# Reshaping a nanobody against an Hsp20 family protein

The starting design is a 113-residue nanobody set against an Hsp20/alpha crystallin family protein from Actinomycetota. All structures and effects on binding described here come from prediction, not laboratory tests.

Target: MMERKRSGNQDSLQRMRQEADRLLLELTGADRVLRQASPVFRPHADVYFSKAANAMIVRMDLAGIDPTHIQLEAKERVLRVRGERHDPERADKVYQQMEIDYGYFERVITLPAVIEPAKAEARYENGFLEIMLPLPAPTGSRTIPVNVKESPGQAGGGADKGVAGPASSKGGEQ

Starting nanobody: EVQLVESGGGVVQPGGSLRLSCVASRITSSRYYMAWYRQTPGNQRDWLATISSDGYTRYADSVKGRFTVSRDNAKNTVYLQMNSLRPEDTALYYCRDLLFSYWGQGTLVTVSS

Structure prediction before any mutation:
């Protein structure tokens, strides 16, 4: 395939999401057919960070879904949710208005942080699916000792012991 | 829908200990992440500790080493063991289910001489 349309003129969140979807399908290999045939519908989802859990949380509106048939896949920074909403007794209905989406659905969500997929868990209640995606524990972190020459001029409170740096902008509180 | 009920609060002298319980009802299994918070009048609820369904724990710096969270999944109960209590630990203590964000009504802990 010769053309690659990665022009900045088409710089949009939708394009970035489509590329993440393509990558996930390529890595799994399982859903190339579904990828080429557009999914029937795309459920709405929120993504937020929980400080208490140290985790990304995805909340998805999936009213009427059988949760035992939801397929969840996660890798590094990508979460894919698939399933089906059945239209019960469709043969007994002559729709006068039909706005609820039925059939297969898929969402591929690119997360703003690397997650630990082995610790992911999910729960379905009241028509919502919530997925807990813990961040990896920091590894290799250690306190670096600071050698301090003792100085007799220090006023009373100067006997510091390798104090954490200045209120270091641990402020990566993003 | 889950219901959380805290118990075990009371009055204790500084240096004392208490164990709080949080019983979850109207569920068929243990919750994935449960957390303890506390609140003093006029302030936001402060996070204290979190425990996963598998028993991994995390603590706020203000209570690390003094408080221990644990769980008994057979009883759908989460505990907060509070040792070396100080007057500044006086607060209303809540448990919370971190998915879907269910809260209990709280149990009062008073630390005074």
């Amino acid at each position: 395939m010769m053309e690659r349309k990665r022009s900045g003129n088409q710089d949009s969140l939708q394009r970035m999401r489509q590329e993440a979807d393509r990558l996930l399908l390529e890595l799994t290999g399982a859903d190339r057919v579904l990828r080429q045939a557009s999914p029937v519908f795309r459920p709405h989802a929120d993504v937020y960070f929980s400080k208490a859990a140290n985790a990304m949380i995805v909340r998805m509106d999936l009213a009427g879904i059988d949760p035992t048939h939801i397929q969840l896949e996660a890798k590094e920074r990508v979460l894919r949710v698939r399933g089906e909403r059945h239209d019960p007794e469709r043969a007994d209905k002559v729709y006068q208005q039909m706005e609820i989406d039925y059939g297969y659905f898929e969402r591929v969500i690119t997360l703003p942080a690397v997650i630990e997929p082995a610790k992911a868990e999910a729960r379905y209640e009241n028509g919502f699916l919530e997925i807990m995606l813990p961040l990896p524990a920091p590894t290799g972190s250690r306190t670096i000792p600071v050698n301090v020459k003792e100085s007799p001029g220090q006023a009373g409170g100067g006997a510091d012991k390798g104090v954490a740096g200045p209120a270091s902008s641990k402020g990566g509180e993003q | 829908e889950v219901q959380l009920v805290e118990s075990g609060g009371g009055v204790v002298q500084p240096g004392g200990s208490l164990r709080l319980s949080c019983v979850a009802s109207r569920i068929t299994s243990s919750r994935y992440y449960m957390a303890w918070y506390r609140q003093t009048p006029g302030n936001q609820r402060d996070w204290l500790a979190t425990i996963s369904s598998d028993g991994y724990t995390r603590y706020a710096d203000s209570v690390k080493g003094r408080f221990t969270v644990s769980r008994d999944n057979a009883k759908n109960t989460v505990y907060l063991q509070m040792n070396s209590l100080r007057p500044e630990d006086t607060a209303l203590y809540y448990c919370r289910d971190l998915l879907f964000s269910y809260w209990g009504q709280g149990t009062l802990v008073t630390v005074s001489s």

Numbering runs sequentially along each chain, not by an antibody scheme. The nanobody's CDR3 lies across target strands bearing Arg123, Glu125, Phe128, Glu130 and Met132, and its Asp97 forms a salt bridge with Arg123. Binder residues Tyr33, Trp47, Thr50, Arg58 and Leu98 gather around a short target helix, Lys51 to Ala53, while CDR2 also reaches the target's Glu121.

Each variant is compared with the parent sequence, meaning the best design up to that point.

## Tyr56Asp

The binder's Tyr56, in CDR2, only grazes the target's Lys119. Is Tyr56Asp a gain or a loss for binding?

A predicted gain. Asp56 forms a salt bridge with Lys119, so a complementary charge probably serves this loop lysine better than a distant ring. The variant becomes the parent sequence.

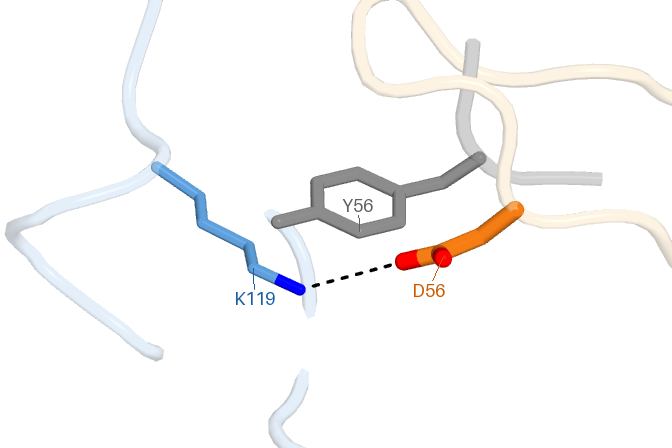
Tyr56Asp beside Lys119, with the old side chain gray, the new one orange and target residues blue. Here and below, any dashes link polar atoms that lie close in one sampled model; a bond that most other predictions lack is treated as absent in the text.

## Arg31Lys

Arg31, in the binder's CDR1, rests against the target's Glu121 and forms a salt bridge with it. Does Arg31Lys reduce affinity?

No, predicted affinity stays about level. Lys31 merely brushes Glu121 and Arg123, which suggests that the lost bridge contributes little. The parent sequence stands.

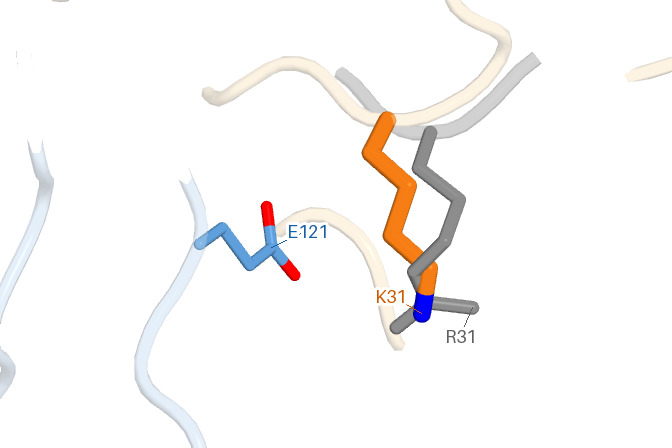
Arg31Lys beside the target's Glu121.

## Thr50Ser + Arg58Ser

The binder's Thr50 touches the target's Ala52 and hydrogen-bonds to its backbone. Its Arg58 bonds to the backbone of Lys51 and Ala52 and leans on Asn54. Would two serines compromise the hold?

Yes, severely, according to the model. Ser50 keeps the hydrogen bond without the packing, and Ser58 makes no lasting contact. The binder's Arg31 also leaves Glu121, though Tyr33 gains the target's Pro134. Serine is probably too short to replace arginine at the helix, but the two substitutions cannot be judged separately. Both are dropped.

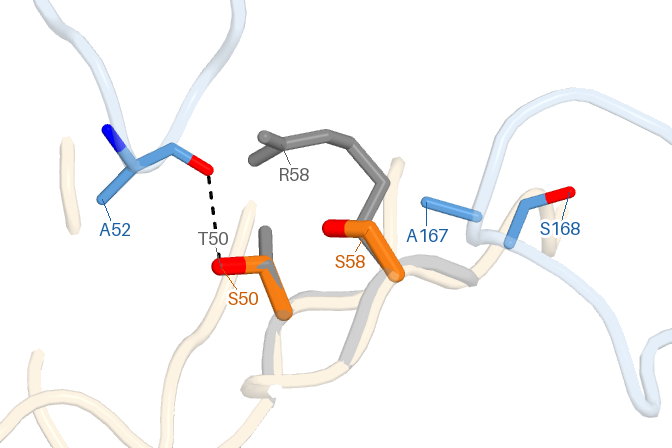
Thr50Ser + Arg58Ser with the target's Ala52, Ala167 and Ser168, the old binder superposed on the new pose.

## Ser53Gly + Leu99Phe

The binder's Ser53 hydrogen-bonds to Glu121. Its Leu99, in CDR3, contacts the target's Ile57, Arg123, Glu130 and Met132, with a backbone hydrogen bond to Arg123. True or false: this variant binds less well than the parent sequence.

False; it is predicted to bind better. Gly53 bonds to Glu121 through its backbone. Phe99 gives up Ile57 and the backbone bond but spreads over Glu121, Ala122, Arg123, Glu130 and Met132, while the binder's Arg31 stops packing against Glu121. A broad ring may suit the strand surface, and glycine may let CDR2 approach closely. Either could explain the gain, and both are carried forward.

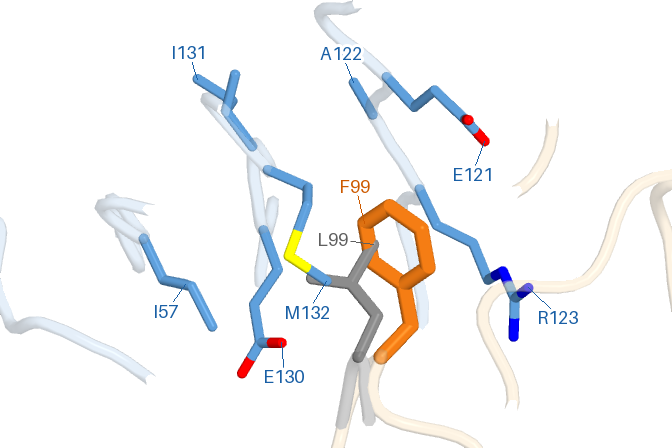
Leu99Phe among the target's Ile57, Glu121 to Arg123 and Glu130 to Met132.

## Phe99Gly

The binder's Phe99 now covers that patch, from Glu121 across to Met132. Does Phe99Gly compromise recognition of the target?

Yes, computed recognition suffers greatly. Gly99 is only faintly in touch with the target's Tyr48, Arg123, Glu130 and Met132. Removing the ring presumably leaves a hollow in the middle of the interface, so Phe99 stays.

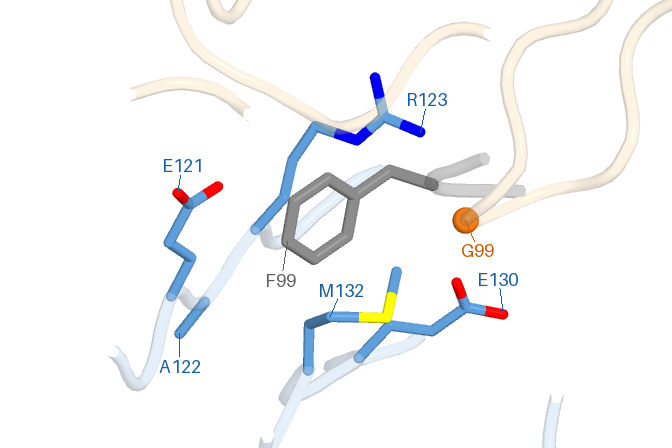
Phe99Gly facing the target's Glu121, Ala122, Arg123, Glu130 and Met132.

## Asp56Glu + Phe99Met

The binder's Asp56 pairs with Lys119, and its Phe99 lies on the strands around Arg123. Is this variant a gain, a loss or neutral for binding?

A predicted loss. Glu56 preserves the salt bridge. Met99 covers much the same patch, adding Ile131 but missing Glu121. The binder's Gly53 loses its bond to Glu121, while Tyr102 gains one to the target's Asn126. A flexible chain may fit less well than a flat ring, although the longer acid could also matter. Neither is kept.

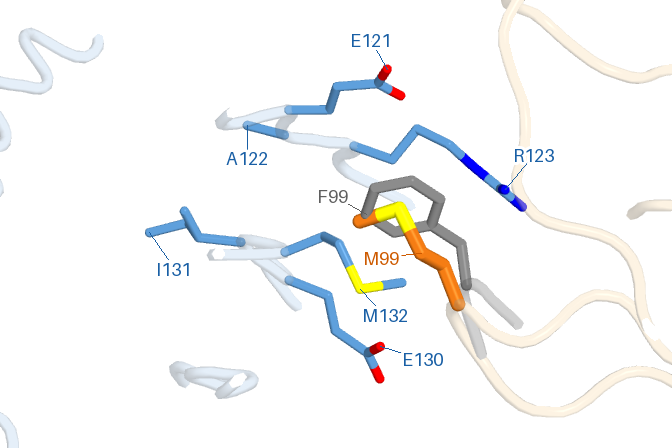
Phe99Met against the target's Glu121 to Arg123 and Glu130 to Met132.

## Asp54Tyr + Phe100Tyr

The binder's Asp54 sits near the like-charged Glu121. Its Phe100 nestles among the target's Arg123, Tyr124, Glu125, Phe128 and Glu130, with a backbone bond to Glu130. Do two tyrosines help binding or hurt it?

They are predicted to hurt it badly. Tyr54 touches Glu121 and bonds to it through its backbone. Tyr100 bonds to the backbone of Glu125 but packs only against Arg123 and Glu125. The binder's Phe99 also loses Glu121, and Tyr102 its bond to Glu125. The added hydroxyl may unseat ring 100, though bulk at 54 could share the blame. The parent sequence is unchanged.

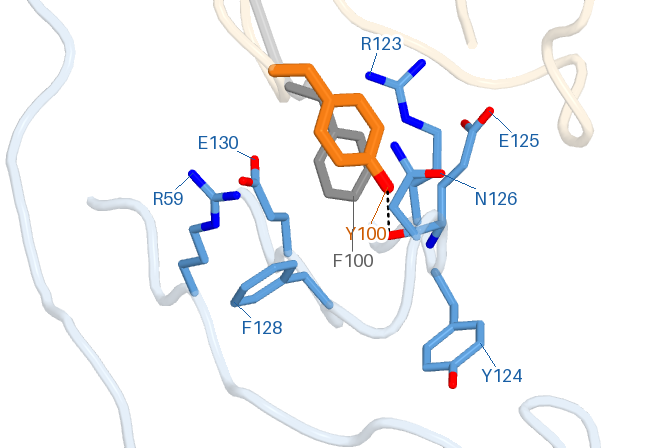
Phe100Tyr with the target's Arg59, Arg123 to Asn126, Phe128 and Glu130.

## Tyr33Glu

The binder's Tyr33 spans the helix and strands, touching the target's Ala53, Glu121 and Met132. Does Tyr33Glu lower affinity?

Yes, expected affinity falls sharply. The model cannot place this variant reliably, so no new contacts can be described. Plausibly, glutamate both removes a nonpolar surface and brings negative charge toward Glu121. Tyr33 is retained.

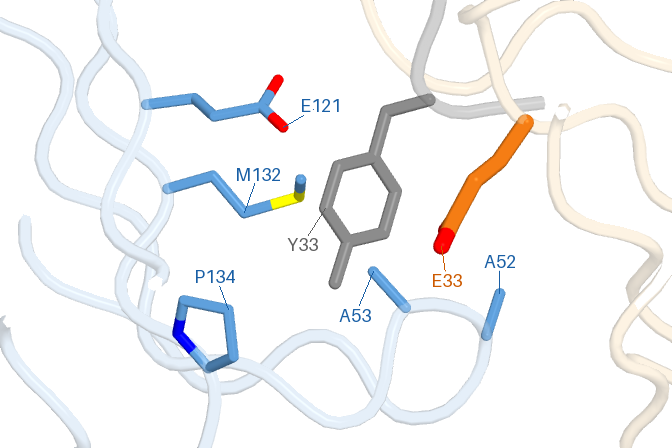
Tyr33Glu near the target's Ala52, Ala53, Glu121, Met132 and Pro134.

## Arg31Lys + Phe99Leu

The binder's Arg31 now bonds to the target's Arg123 through its backbone, and Phe99 still covers the neighbouring strands. Would this pair loosen the hold?

Yes, the modelled hold weakens. Lys31 only skims Glu121. Leu99 recovers its original contacts, including Ile57, but misses Glu121 and Ala122, and the binder's Gly53 loses its bond to Glu121. Because Arg31Lys alone changed little in an earlier parent sequence, leucine is the likelier cause. The variant is set aside.

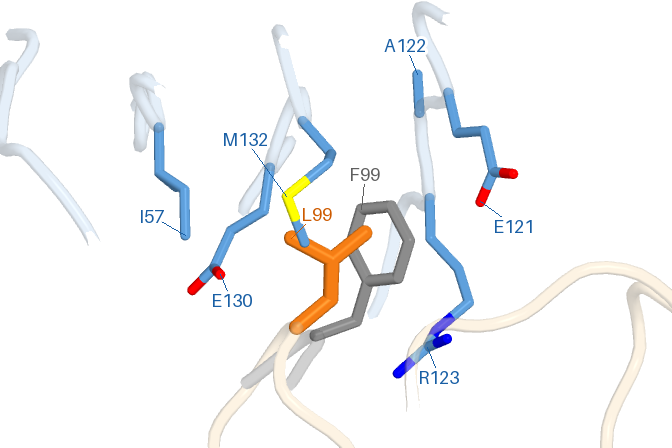
Phe99Leu among the target's Ile57, Glu121, Ala122, Arg123, Glu130 and Met132.

## Arg31Lys + Tyr32Leu + Asp54Gly

In the binder, Arg31 has its backbone bond to Arg123, Tyr32 scarcely reaches that same target residue, and Asp54 remains near Glu121. True or false: these substitutions weaken binding.

False; predicted binding improves. Lys31 keeps the backbone bond, Leu32 stays marginal, and the binder's Ser29 now touches Arg123. Gly54 makes a backbone hydrogen bond to Glu121. Exchanging charge repulsion for a hydrogen bond is an appealing explanation, though no variant isolates it. All three enter the parent sequence.

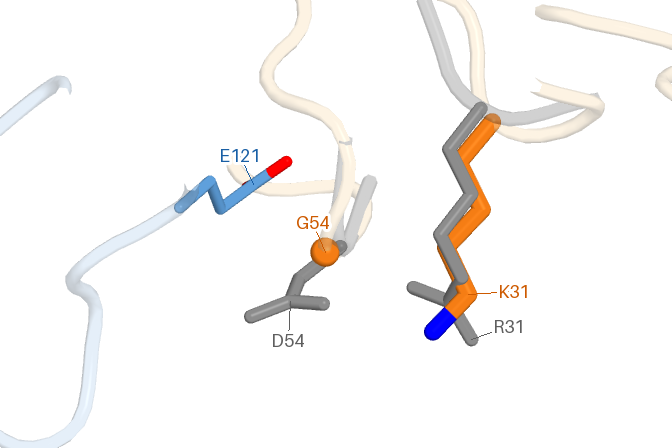
Asp54Gly and Arg31Lys around the target's Glu121, the old binder superposed on the new pose.

## Ser101Asp

Ser101, in the binder's CDR3, has no consistent contact with the target. Does Ser101Asp compromise recognition?

No, computed recognition is about the same. The pose shifts, but Asp101 finds no steady partner either, which may be why its charge matters little. Serine remains.

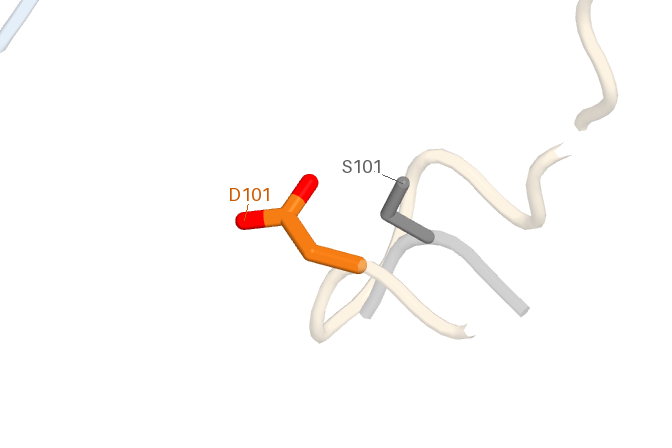
Ser101Asp, with no target residue close enough to be drawn.

## Ser52Tyr

The binder's Ser52 lies at the very edge of contact with the target's Glu121. Would you call Ser52Tyr a gain, a loss or neutral?

A loss, as modelled. Tyr52 packs against the target's Ala53 and bonds to its backbone. However, the binder's Tyr33 leaves Ala53 and gains a hydrogen bond to Glu121, while Gly53 and Gly54 both lose theirs. The new ring seems to win its contacts at its neighbours' expense, and it is not adopted.

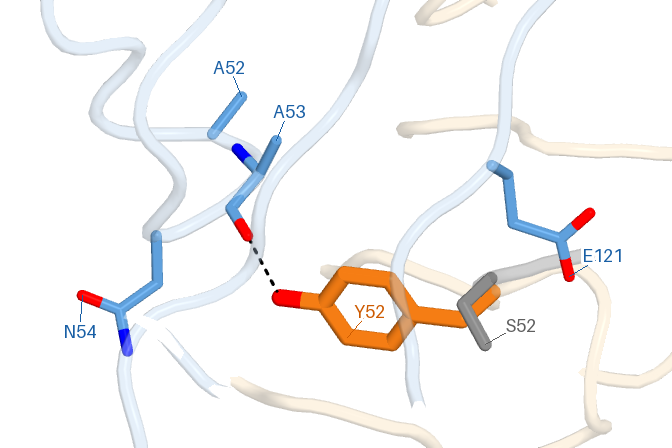
Ser52Tyr beside the target's Ala52, Ala53, Asn54 and Glu121.

## Leu32Phe + Phe100Leu

The binder's Leu32 hardly meets Arg123, whereas Phe100 is seated between the target's Arg123, Phe128 and their neighbours. Is this exchange a gain or a loss?

The prediction is a loss. The pose shifts, with Phe32 lying on Glu121, Ala122, Arg123 and Met132 and Leu100 left without stable contact. The binder's Ser29 and Lys31 release Arg123, Phe99 trades Glu121 for Ile57, and Arg26 forms a salt bridge with the target's Glu125. These new contacts apparently fail to replace the old ones, so both substitutions are discarded.

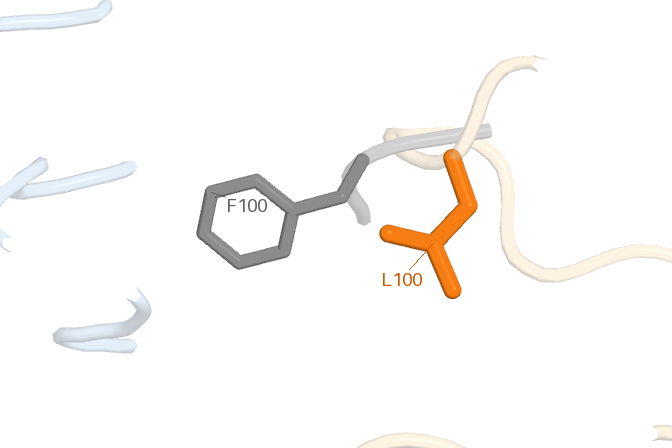
Phe100Leu, the old binder superposed on the new pose, with no target residue near enough to be drawn.

## Lys31Glu + Gly53Asn

The binder's Lys31 and Gly53 use their backbones to bond to the target's Arg123 and Glu121, respectively. Does this variant reduce affinity?

Yes, predicted affinity drops. Glu31 retains its backbone bond, Asn53 touches and hydrogen-bonds to Glu121, and the binder's Glu1 gains a backbone bond to Glu125. Yet its Tyr33 and Gly54 both lose Glu121. A side chain at 53 may crowd that glutamate, although the charge reversal at 31 could contribute. The parent sequence holds.

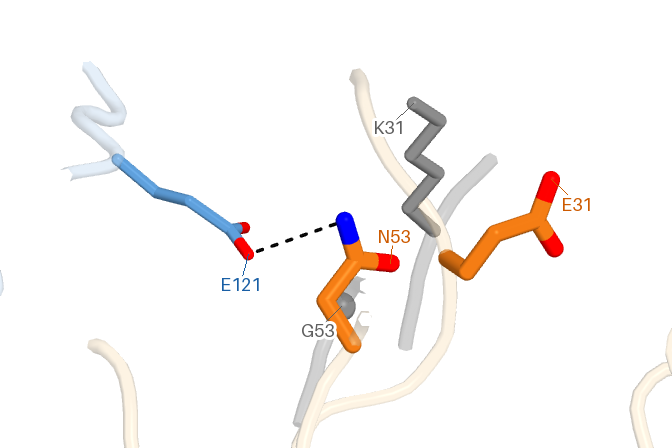
Lys31Glu + Gly53Asn around the target's Glu121.

## Gly53Leu

The binder's Gly53 offers a backbone hydrogen bond to the target's Glu121. Would Gly53Leu compromise the hold?

Yes, the hold is expected to slacken. Leu53 presses against Glu121 without that bond, and the pose shifts. The binder's Tyr33 and Gly54 lose Glu121, and Lys31 its bond to Arg123. As with asparagine, added bulk seems to obstruct the loop's approach, so glycine stays.

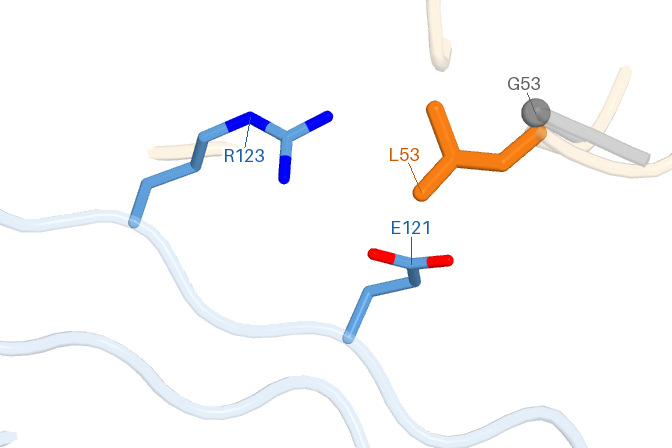
Gly53Leu near the target's Glu121 and Arg123, the old binder superposed on the new pose.

## What this target wants from a binder

The best design carries Arg31Lys + Tyr32Leu + Ser53Gly + Asp54Gly + Tyr56Asp + Leu99Phe. It is predicted to bind far better than the starting design, with a confidently modelled interface.

Final nanobody: EVQLVESGGGVVQPGGSLRLSCVASRITSSKLYMAWYRQTPGNQRDWLATISGGGDTRYADSVKGRFTVSRDNAKNTVYLQMNSLRPEDTALYYCRDLFFSYWGQGTLVTVSS

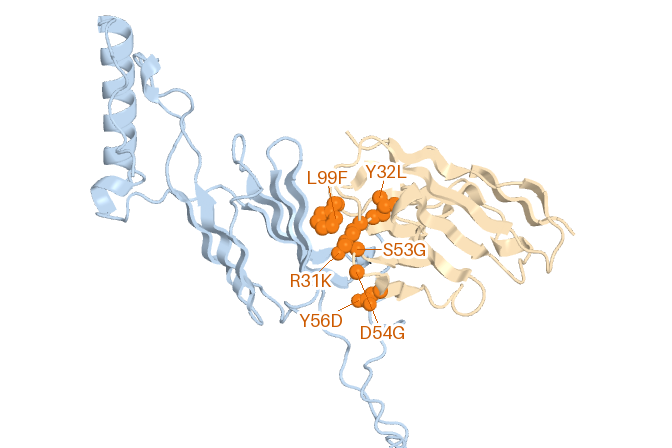
The whole final complex, with the target pale blue, the binder pale orange and side chains that differ from the start as orange spheres.

The predictions favor aromatic coverage of the target's strands. The binder's Phe99 lies over Glu121 to Arg123, Glu130 and Met132, Phe100 reaches Glu125 and Phe128, and Tyr33 links Ala53 to Met132. The evidence is most direct at 33 and 99, since position 100 only changes alongside others.

Around those rings, they favor glycines at binder positions 53 and 54, whose backbones meet Glu121, and an acid at 56 for Lys119. Thr50 and Arg58 are best kept together against the target's short helix. The binder's Trp47, Asp97, Leu98 and Tyr102 also make contacts, but their importance is untested. Position 31 accepts arginine or lysine, and 101 serine or aspartate.

The predictions disfavor bulk at binder positions 52 and 53, glutamate at 33, and losing the ring at 99. Above all, they favor judging each new contact by what it displaces.